# Shaping a minibinder for the sulfurtransferase subunit TusB

The target is sulfurtransferase complex subunit TusB from a Candidatus Bathyarchaeota archaeon: MLIILSKSPFVGDYASIFDMALRAVQKGEKVGVLHIHDSCTALTSDEYSKKLVDAGLNVYALKADCEARGLLKKIKKEVKIVDYQDWVKLVMDEYDRIVSWT

The starting design is an 80-residue minibinder: GSEPRVMQPHKISKRKRRKLLKLAAALQDAYDIVMAAKAKYKRSNSEEDRRALERAIRQLDSLSDEFIDLVAEAAGVDDD

Structure prediction before any mutation:
């Protein structure tokens, strides 16, 4: 399951998103969270990033959105930085289902 | 009742993949515009260039929303 997150997780939906991701991991599903737009700001938090990584989630950030916001150098190294070609591969080839939280 | 079907990404049509690749190319072009605007604003620190950068980012975000909409359509259509 690939979750595409565009709004900051602190704007109200984080608990639902994280709970859904954890349930999928518990069933043995590959789970990733792709951060785009303003949600990339959450990845400057070591606490937030570590929580996702420790839960067994693949954590992605869209390079363009991070660079546009001046965040790229502040993002934890465990976060996988992806370009637009990688985005196509993630949604087409890497994950069984896609969930958008925009 | 029926269960939600997990949509296999390789079942998304070659037409949908080509449309996603076209949007990816348009996104790359919009990103290049953002980076040019960012460099100009960094040099000038002007309000005019800040507003130009913000407009470029909104354009980029709009194209990202189109990409997501196409993905959602492809992923949500398989409802046998």
């Amino acid at each position: 399951m690939l979750i595409i997150l565009s709004k900051s997780p602190f704007v109200g939906d984080y608990a639902s998103i994280f709970d859904m991701a954890l349930r999928a991991v518990q069933k043995g599903e590959k789970v990733g969270v792709l951060h785009i737009h303003d949600s990339c700001t959450a990845l400057t938090s070591d606490e937030y990033s570590k929580k996702l990584v420790d839960a067994g989630l693949n954590v992605y950030a869209l390079k363009a959105d991070c660079e546009a916001r001046g965040l790229l150098k502040k993002i934890k190294k465990e976060v996988k930085i992806v370009d637009y070609q990688d985005w196509v591969k993630l949604v087409m080839d890497e994950y069984d289902r896609i969930v958008s939280w925009t | 009742g029926s269960e939600p079907r997990v949509m296999q990404p390789h079942k998304i049509s070659k037409r949908k993949r080509r449309k996603l690749l076209k949007l990816a190319a348009a996104l790359q072009d919009a990103y290049d515009i953002v980076m040019a605007a960012k460099a100009k604003y960094k040099r000038s620190n002007s309000e005019e260039d800040r507003r130009a950068l913000e407009r470029a980012i909104r354009q980029l975000d709009s194209l990202s929303d189109e990409f997501i909409d196409l993905v959602a359509e492809a992923a949500g259509v398989d409802d046998d």

The site on TusB includes a largely hydrophobic helical face (Tyr84, Trp87, Val88, Val91 and Met92) that ends at Asp93. A loop carrying Asp96 leads into a strand running from Arg97 to Trp101. A more polar patch holds His37, Asp65, Glu67 and Arg69, alongside Ala64 and Ala68. The binder meets the site with two helices and an extended N-terminal segment.

Every structure and every effect on binding described here is computed rather than measured. Each variant is made from, and compared with, the best design so far, called the working design.

## Y31H

Q: Tyr31, in the binder's first helix, rests against target Ala64 and Glu67 and hydrogen-bonds to the latter. What happens with histidine in its place?

A: Predicted binding is stronger, and Y31H enters the working design. His31 keeps the hydrogen bond and the Ala64 contact but no longer packs against Glu67. A smaller polar ring may supply that bond with less crowding.

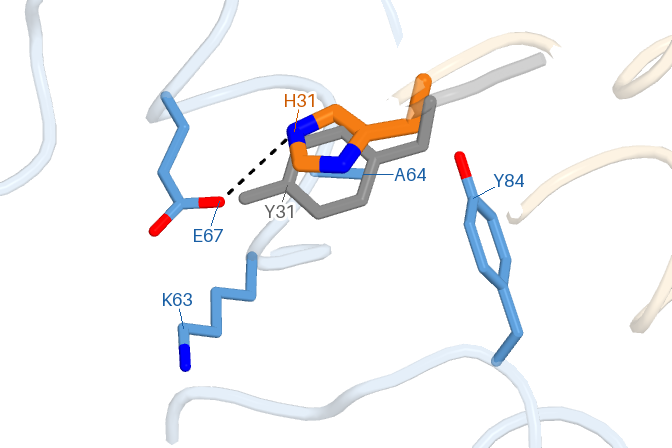
Y31H, with the old side chain in gray, the new one in orange, and target Lys63, Ala64, Glu67 and Tyr84 in blue. Dashes in these pictures mark polar contacts in a single prediction; a bond that most other predictions lack is treated as absent in the text.

## E3K/L20F

Q: Binder Glu3, in the N-terminal loop, has no lasting contact with TusB, while Leu20 in the first helix touches target Met92. How do lysine at 3 and phenylalanine at 20 fare?

A: The pair is predicted to improve binding, and both edits are kept. Phe20 lies against target Val88, and Lys3 remains free. Binder His31 regains its packing with target Glu67, while binder Phe67 loses target Val91. An aromatic ring covering the hydrophobic face is a plausible explanation, although this variant cannot separate it from the charge reversal.

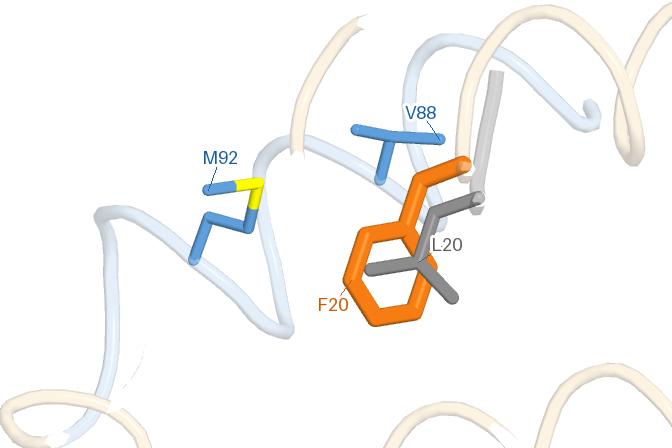
L20F beside target Val88 and Met92.

## P4L

Q: Pro4, in the binder's N-terminal loop, touches target Trp101. What does leucine do there?

A: Predicted binding is about the same, so the working design keeps proline. Leu4 reaches target Val99 as well as Trp101, binder Ser2 meets Trp101, and binder Lys3 forms a backbone hydrogen bond with target Thr102. The added contacts bring no evident benefit, perhaps because losing proline's rigidity offsets them.

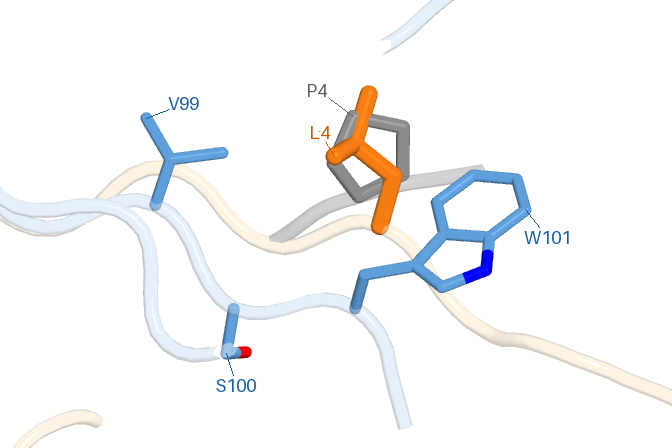
P4L with target Val99, Ser100 and Trp101.

## R17K

Q: Arg17, in the binder's first helix, lies against target Met92 and forms a salt bridge with target Asp93. How does lysine compare?

A: It is predicted to diminish binding, and arginine stays. Lys17 still touches Met92, but the salt bridge is gone, as is the packing of binder His31 against target Glu67. Positive charge alone seems insufficient: arginine's longer reach and broad guanidinium group probably matter.

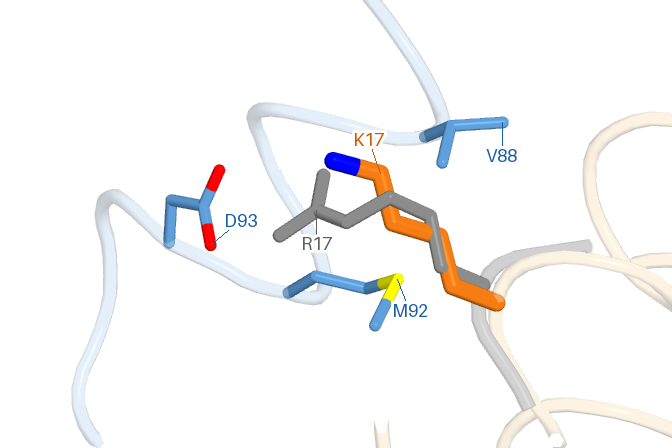
R17K near target Val88, Met92 and Asp93.

## F20W

Q: Binder Phe20 sits against target Val88. What follows when its ring is enlarged to that of tryptophan?

A: Predicted binding is far weaker, and the edit is dropped. The calculation cannot place the binder reliably, so there are no new contacts to interpret. The indole may be too bulky for the space between the binder and target helices.

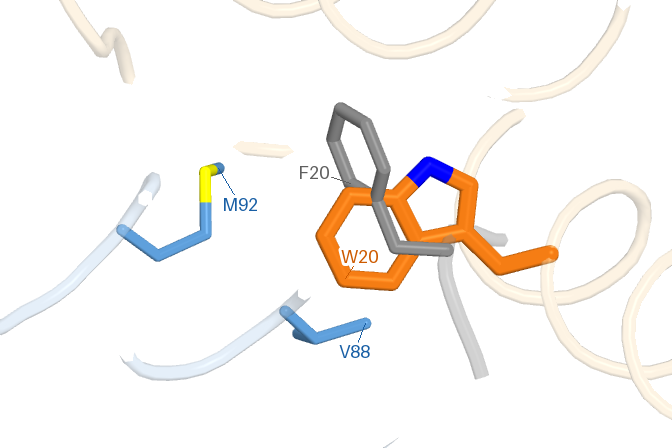
F20W with target Val88 and Met92.

## H10K/R17I

Q: His10, in a binder loop, only grazes target Asp96, while binder Arg17 engages target Met92 and Asp93. What is the effect of lysine at 10 with isoleucine at 17?

A: The combination is strongly disfavored by the calculation, and neither edit is kept. Lys10 finds no stable partner, and Ile17 touches Met92 but cannot form a salt bridge. Binder His31 also stops packing against target Glu67. The missing bridge is a likely cause, as with R17K, though H10K could contribute.

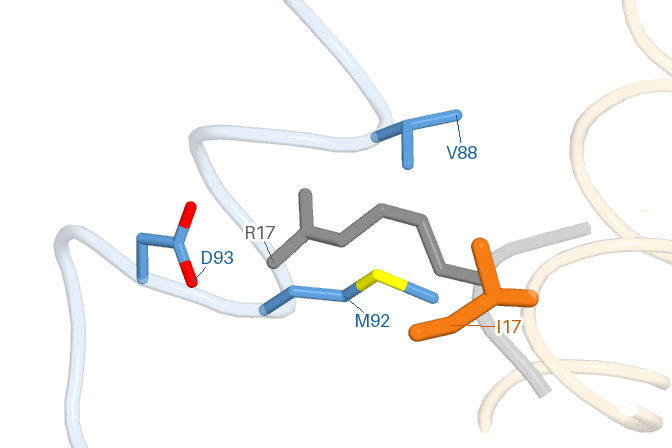
R17I near target Val88, Met92 and Asp93.

## M7R/F20M

Q: Met7, in the binder's strand, pairs its backbone with target Ile98 and lays its side chain over Ile98 and Ser100. Binder Phe20 contacts target Val88. What if they become arginine and methionine, respectively?

A: Together they are predicted to impair binding severely, and the working design is unchanged. No trustworthy bound arrangement emerges. A charge beside hydrophobic Ile98, the loss of the ring at 20, or both could be responsible.

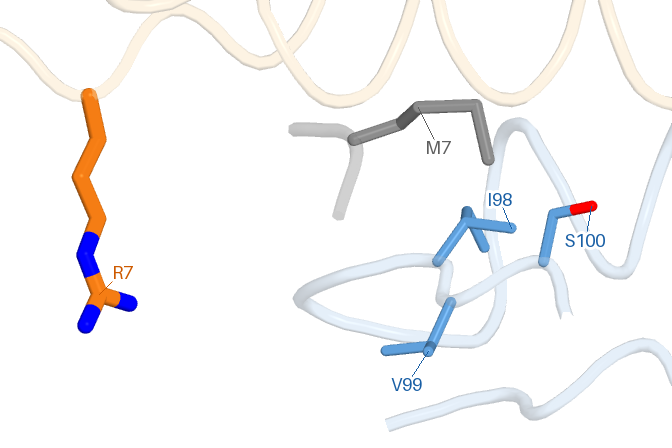
M7R, with the variant overlaid on the earlier design's pose, beside target Ile98, Val99 and Ser100.

## I68L

Q: Ile68, in the binder's second helix, nestles against target Ile4 and Trp87. How does its isomer leucine perform?

A: Predicted binding is weaker, so isoleucine remains. Leu68 touches the same two residues, which leaves the result unexplained by contacts. Moving the side-chain branch may make the fit less snug.

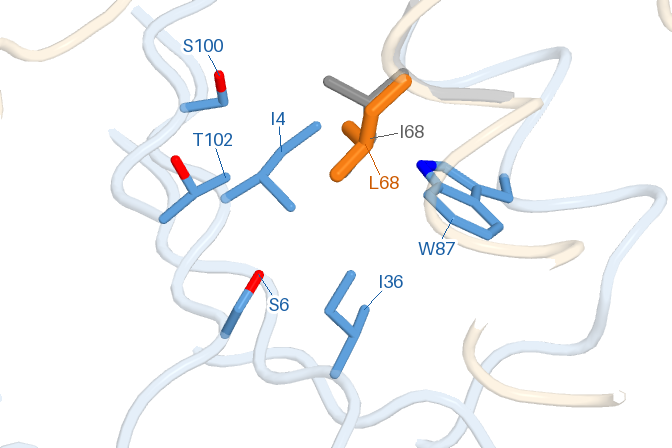
I68L among target residues including Ile4, Ile36 and Trp87.

## P9S/A24V

Q: Pro9, in the loop after the binder's strand, touches target Asp96, Arg97 and Ile98. Binder Ala24, in the first helix, touches target Tyr84. What comes of serine at 9 and valine at 24?

A: The pair is predicted to boost binding, and both edits join the working design. Ser9 hydrogen-bonds to the backbone of target Val91, Tyr95, Asp96 and Arg97 and packs against Val91 and Ile98. Binder Ser9 and His10 both form backbone-to-backbone bonds with Asp96. Val24 stays on Tyr84, while binder Leu21 loses target Val88.

Unlike proline, serine offers a hydroxyl and a backbone NH, which probably suit the exposed backbone of this target loop. Valine's extra hydrophobic surface may also help, and the two contributions cannot be separated.

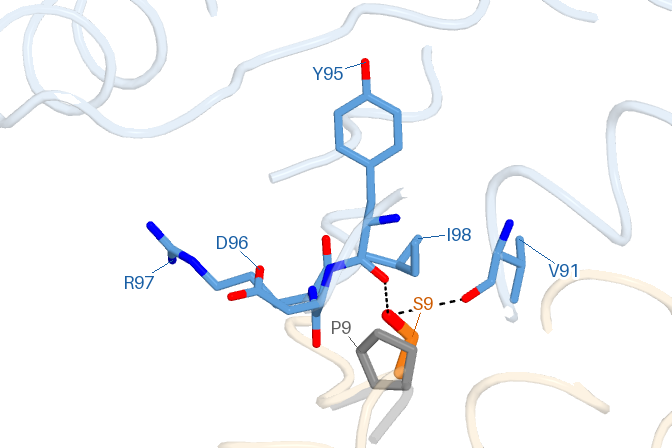
P9S with target Val91, Tyr95, Asp96, Arg97 and Ile98.

## P4L/H10K

Q: Binder Pro4 now touches target Val99 and Trp101, and binder His10 packs and hydrogen-bonds with target Asp96. What do leucine at 4 and lysine at 10 bring?

A: The calculation shows no clear preference, and neither edit is adopted. Leu4 has the same partners as proline. Lys10 keeps the packing and backbone pairing with Asp96 but loses one hydrogen bond, and a few contacts shift elsewhere. Position 10 may work mostly through its backbone, which would point to R17I as the main liability in H10K/R17I.

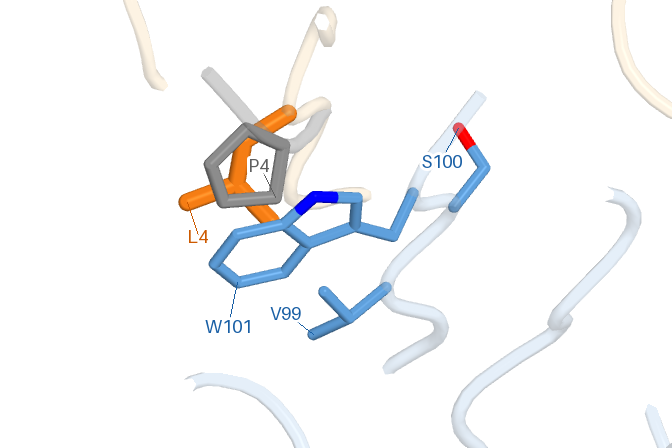
P4L alongside target Val99, Ser100 and Trp101.

## P4L/F20L

Q: Binder Pro4 contacts target Val99 and Trp101, and binder Phe20 now spans target Val88 and Met92. What happens when both become leucine?

A: This variant is disfavored by the calculation and set aside. Leu4 keeps both partners, but Leu20 reaches only Met92. Binder Ser9 and His10 each lose a hydrogen bond, although new contacts appear nearby. Since P4L alone made little difference earlier, the reduced coverage at 20 is the likelier cause.

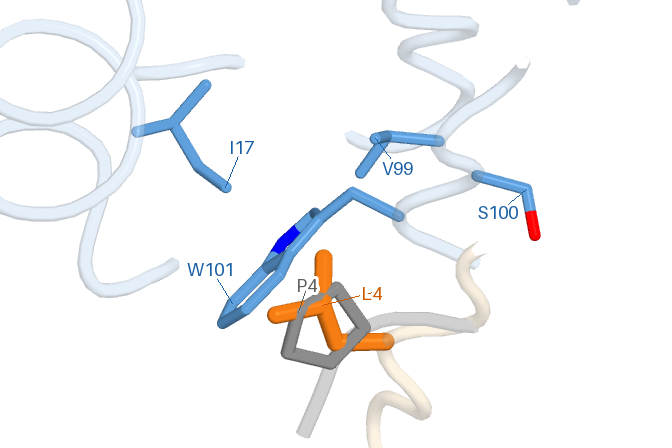
P4L with target Ile17, Val99, Ser100 and Trp101.

## I12F/V71I

Q: Ile12, in a binder loop, just brushes target Val91 and Met92. Val71, in the binder's second helix, contacts target Val91 and Ile98. How does the design respond to phenylalanine at 12 and isoleucine at 71?

A: Predicted binding is weaker, and both edits are discarded. Phe12 settles onto Val91 and Met92, and Ile71 keeps valine's partners. Despite some gains elsewhere, binder Ser9 loses its packing with Val91 and its bond to target Arg97, and binder His10 loses its backbone pairing with target Asp96. Extra bulk around Val91, from either edit, may displace the binder's loop.

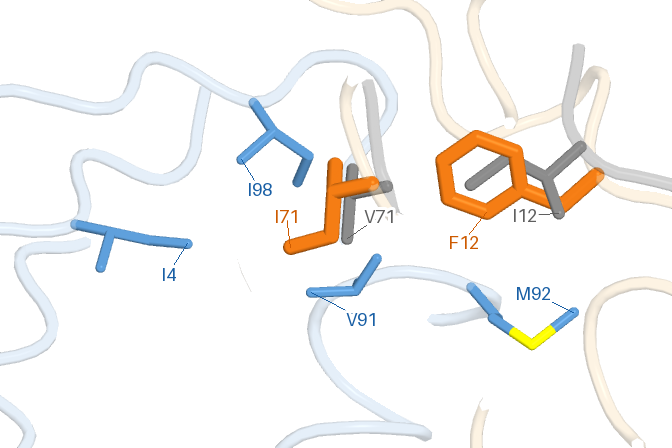
V71I and I12F around target Ile4, Val91, Met92 and Ile98.

## M7A

Q: Binder Met7 meets target Ile98 through both a backbone hydrogen bond and side-chain packing. What results from shortening it to alanine?

A: The edit is predicted to impair binding, so methionine stays. Ala7 retains the backbone bond but loses the packing. Nearby, binder Ser9 trades hydrogen bonds to target Asp96 and Arg97 for one to Met92. The strand pairing appears to benefit from a side chain long enough to cover Ile98.

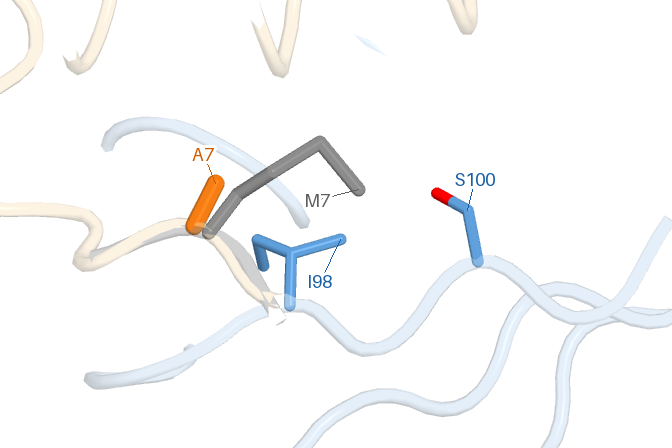
M7A next to target Ile98 and Ser100.

## L27Y

Q: Leu27, in the binder's first helix, leans on target Tyr84. What does tyrosine do in this position?

A: It is predicted to diminish binding sharply and is not kept. Tyr27 leaves Tyr84 for target Leu62, Ala64, Asp65 and Trp87, with a hydrogen bond to Asp65. Farther away, binder Ser9 and His10 each lose a hydrogen bond. Accommodating the rigid ring may shift the binder at a cost that its new contacts cannot repay.

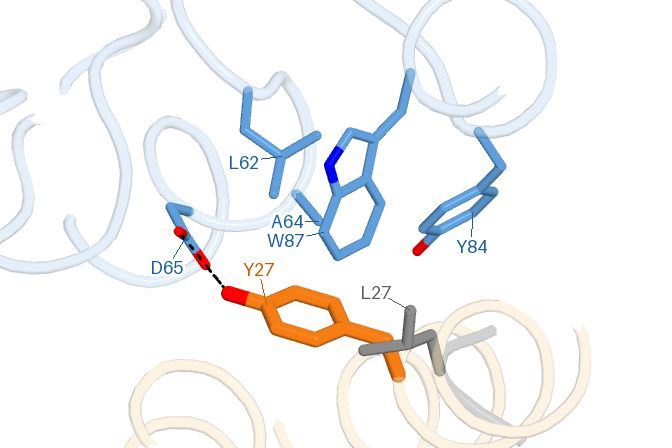
L27Y among target Leu62, Ala64, Asp65, Tyr84 and Trp87.

## S9W/R17K

Q: Binder Ser9 hydrogen-bonds to the target backbone around Asp96, and binder Arg17 contacts target Met92 and Asp93. How do tryptophan at 9 and lysine at 17 compare?

A: Predicted binding is much weaker, and neither edit is carried forward. Trp9 touches only Met92, Lys17 has no lasting contact, and binder His10 loses Asp96 altogether. R17K was already unfavorable alone, and tryptophan probably adds to the loss because it cannot fit where serine sat.

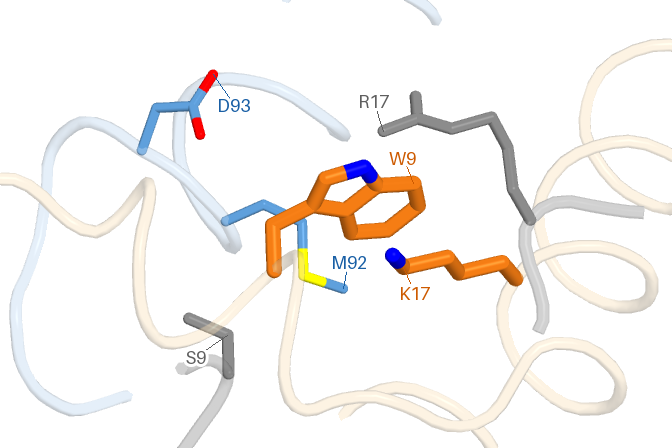
S9W and R17K, with the old binder overlaid on the new pose, near target Met92 and Asp93.

## L27M

Q: Binder Leu27 rests against target Tyr84. What is the effect of methionine here?

A: Predicted binding is essentially unchanged, and leucine stays. Met27 keeps Tyr84 and also reaches target Trp87. A flexible nonpolar chain seems able to adapt to this space in a way that tyrosine cannot.

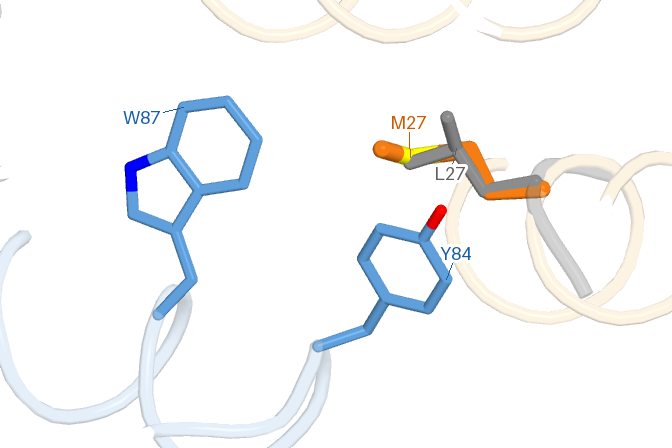
L27M beside target Tyr84 and Trp87.

## The final design: E3K/P9S/L20F/A24V/Y31H

The best design overall is the one reached with P9S/A24V: GSKPRVMQSHKISKRKRRKFLKLVAALQDAHDIVMAAKAKYKRSNSEEDRRALERAIRQLDSLSDEFIDLVAEAAGVDDD

Its predicted binding is far stronger than that of the starting design, and its interface is modelled with confidence.

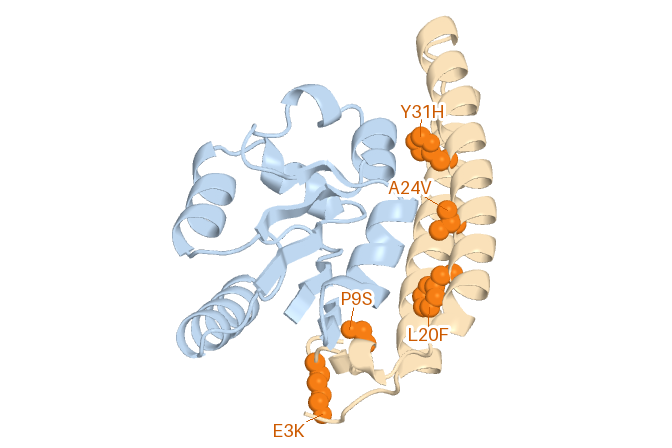
The whole final complex, with the target in pale blue, the binder in pale orange and the side chains that differ from the start as orange spheres.

## What TusB wants from a binder

Along the target's strand and the loop before it, the predictions favor backbone pairing supported by suitable side chains. Binder position 7 does better with methionine covering target Ile98 than with alanine. A small hydrogen-bonding serine at 9 appears to suit the target loop, though its gain comes together with valine at 24.

On the hydrophobic face, the predictions favor closely matched sizes and shapes. The binder's preferred residues are phenylalanine at 20 over target Val88 and Met92, leucine or methionine at 27 against target Tyr84, and isoleucine at 68 against target Ile4 and Trp87. At the polar edges, they are arginine at 17 for target Asp93 and histidine at 31 for target Glu67.

The calculation argues against tryptophan at binder position 20, tyrosine at 27 and giving up the salt bridge at 17. Less certainly, since these edits come in pairs, it disfavors a charge at 7, a bulky residue at 9 and crowding around target Val91. Extra contacts near the binder's N-terminus bring no predicted gain, and new contacts elsewhere seem a poor trade for the hydrogen bonds to the target loop.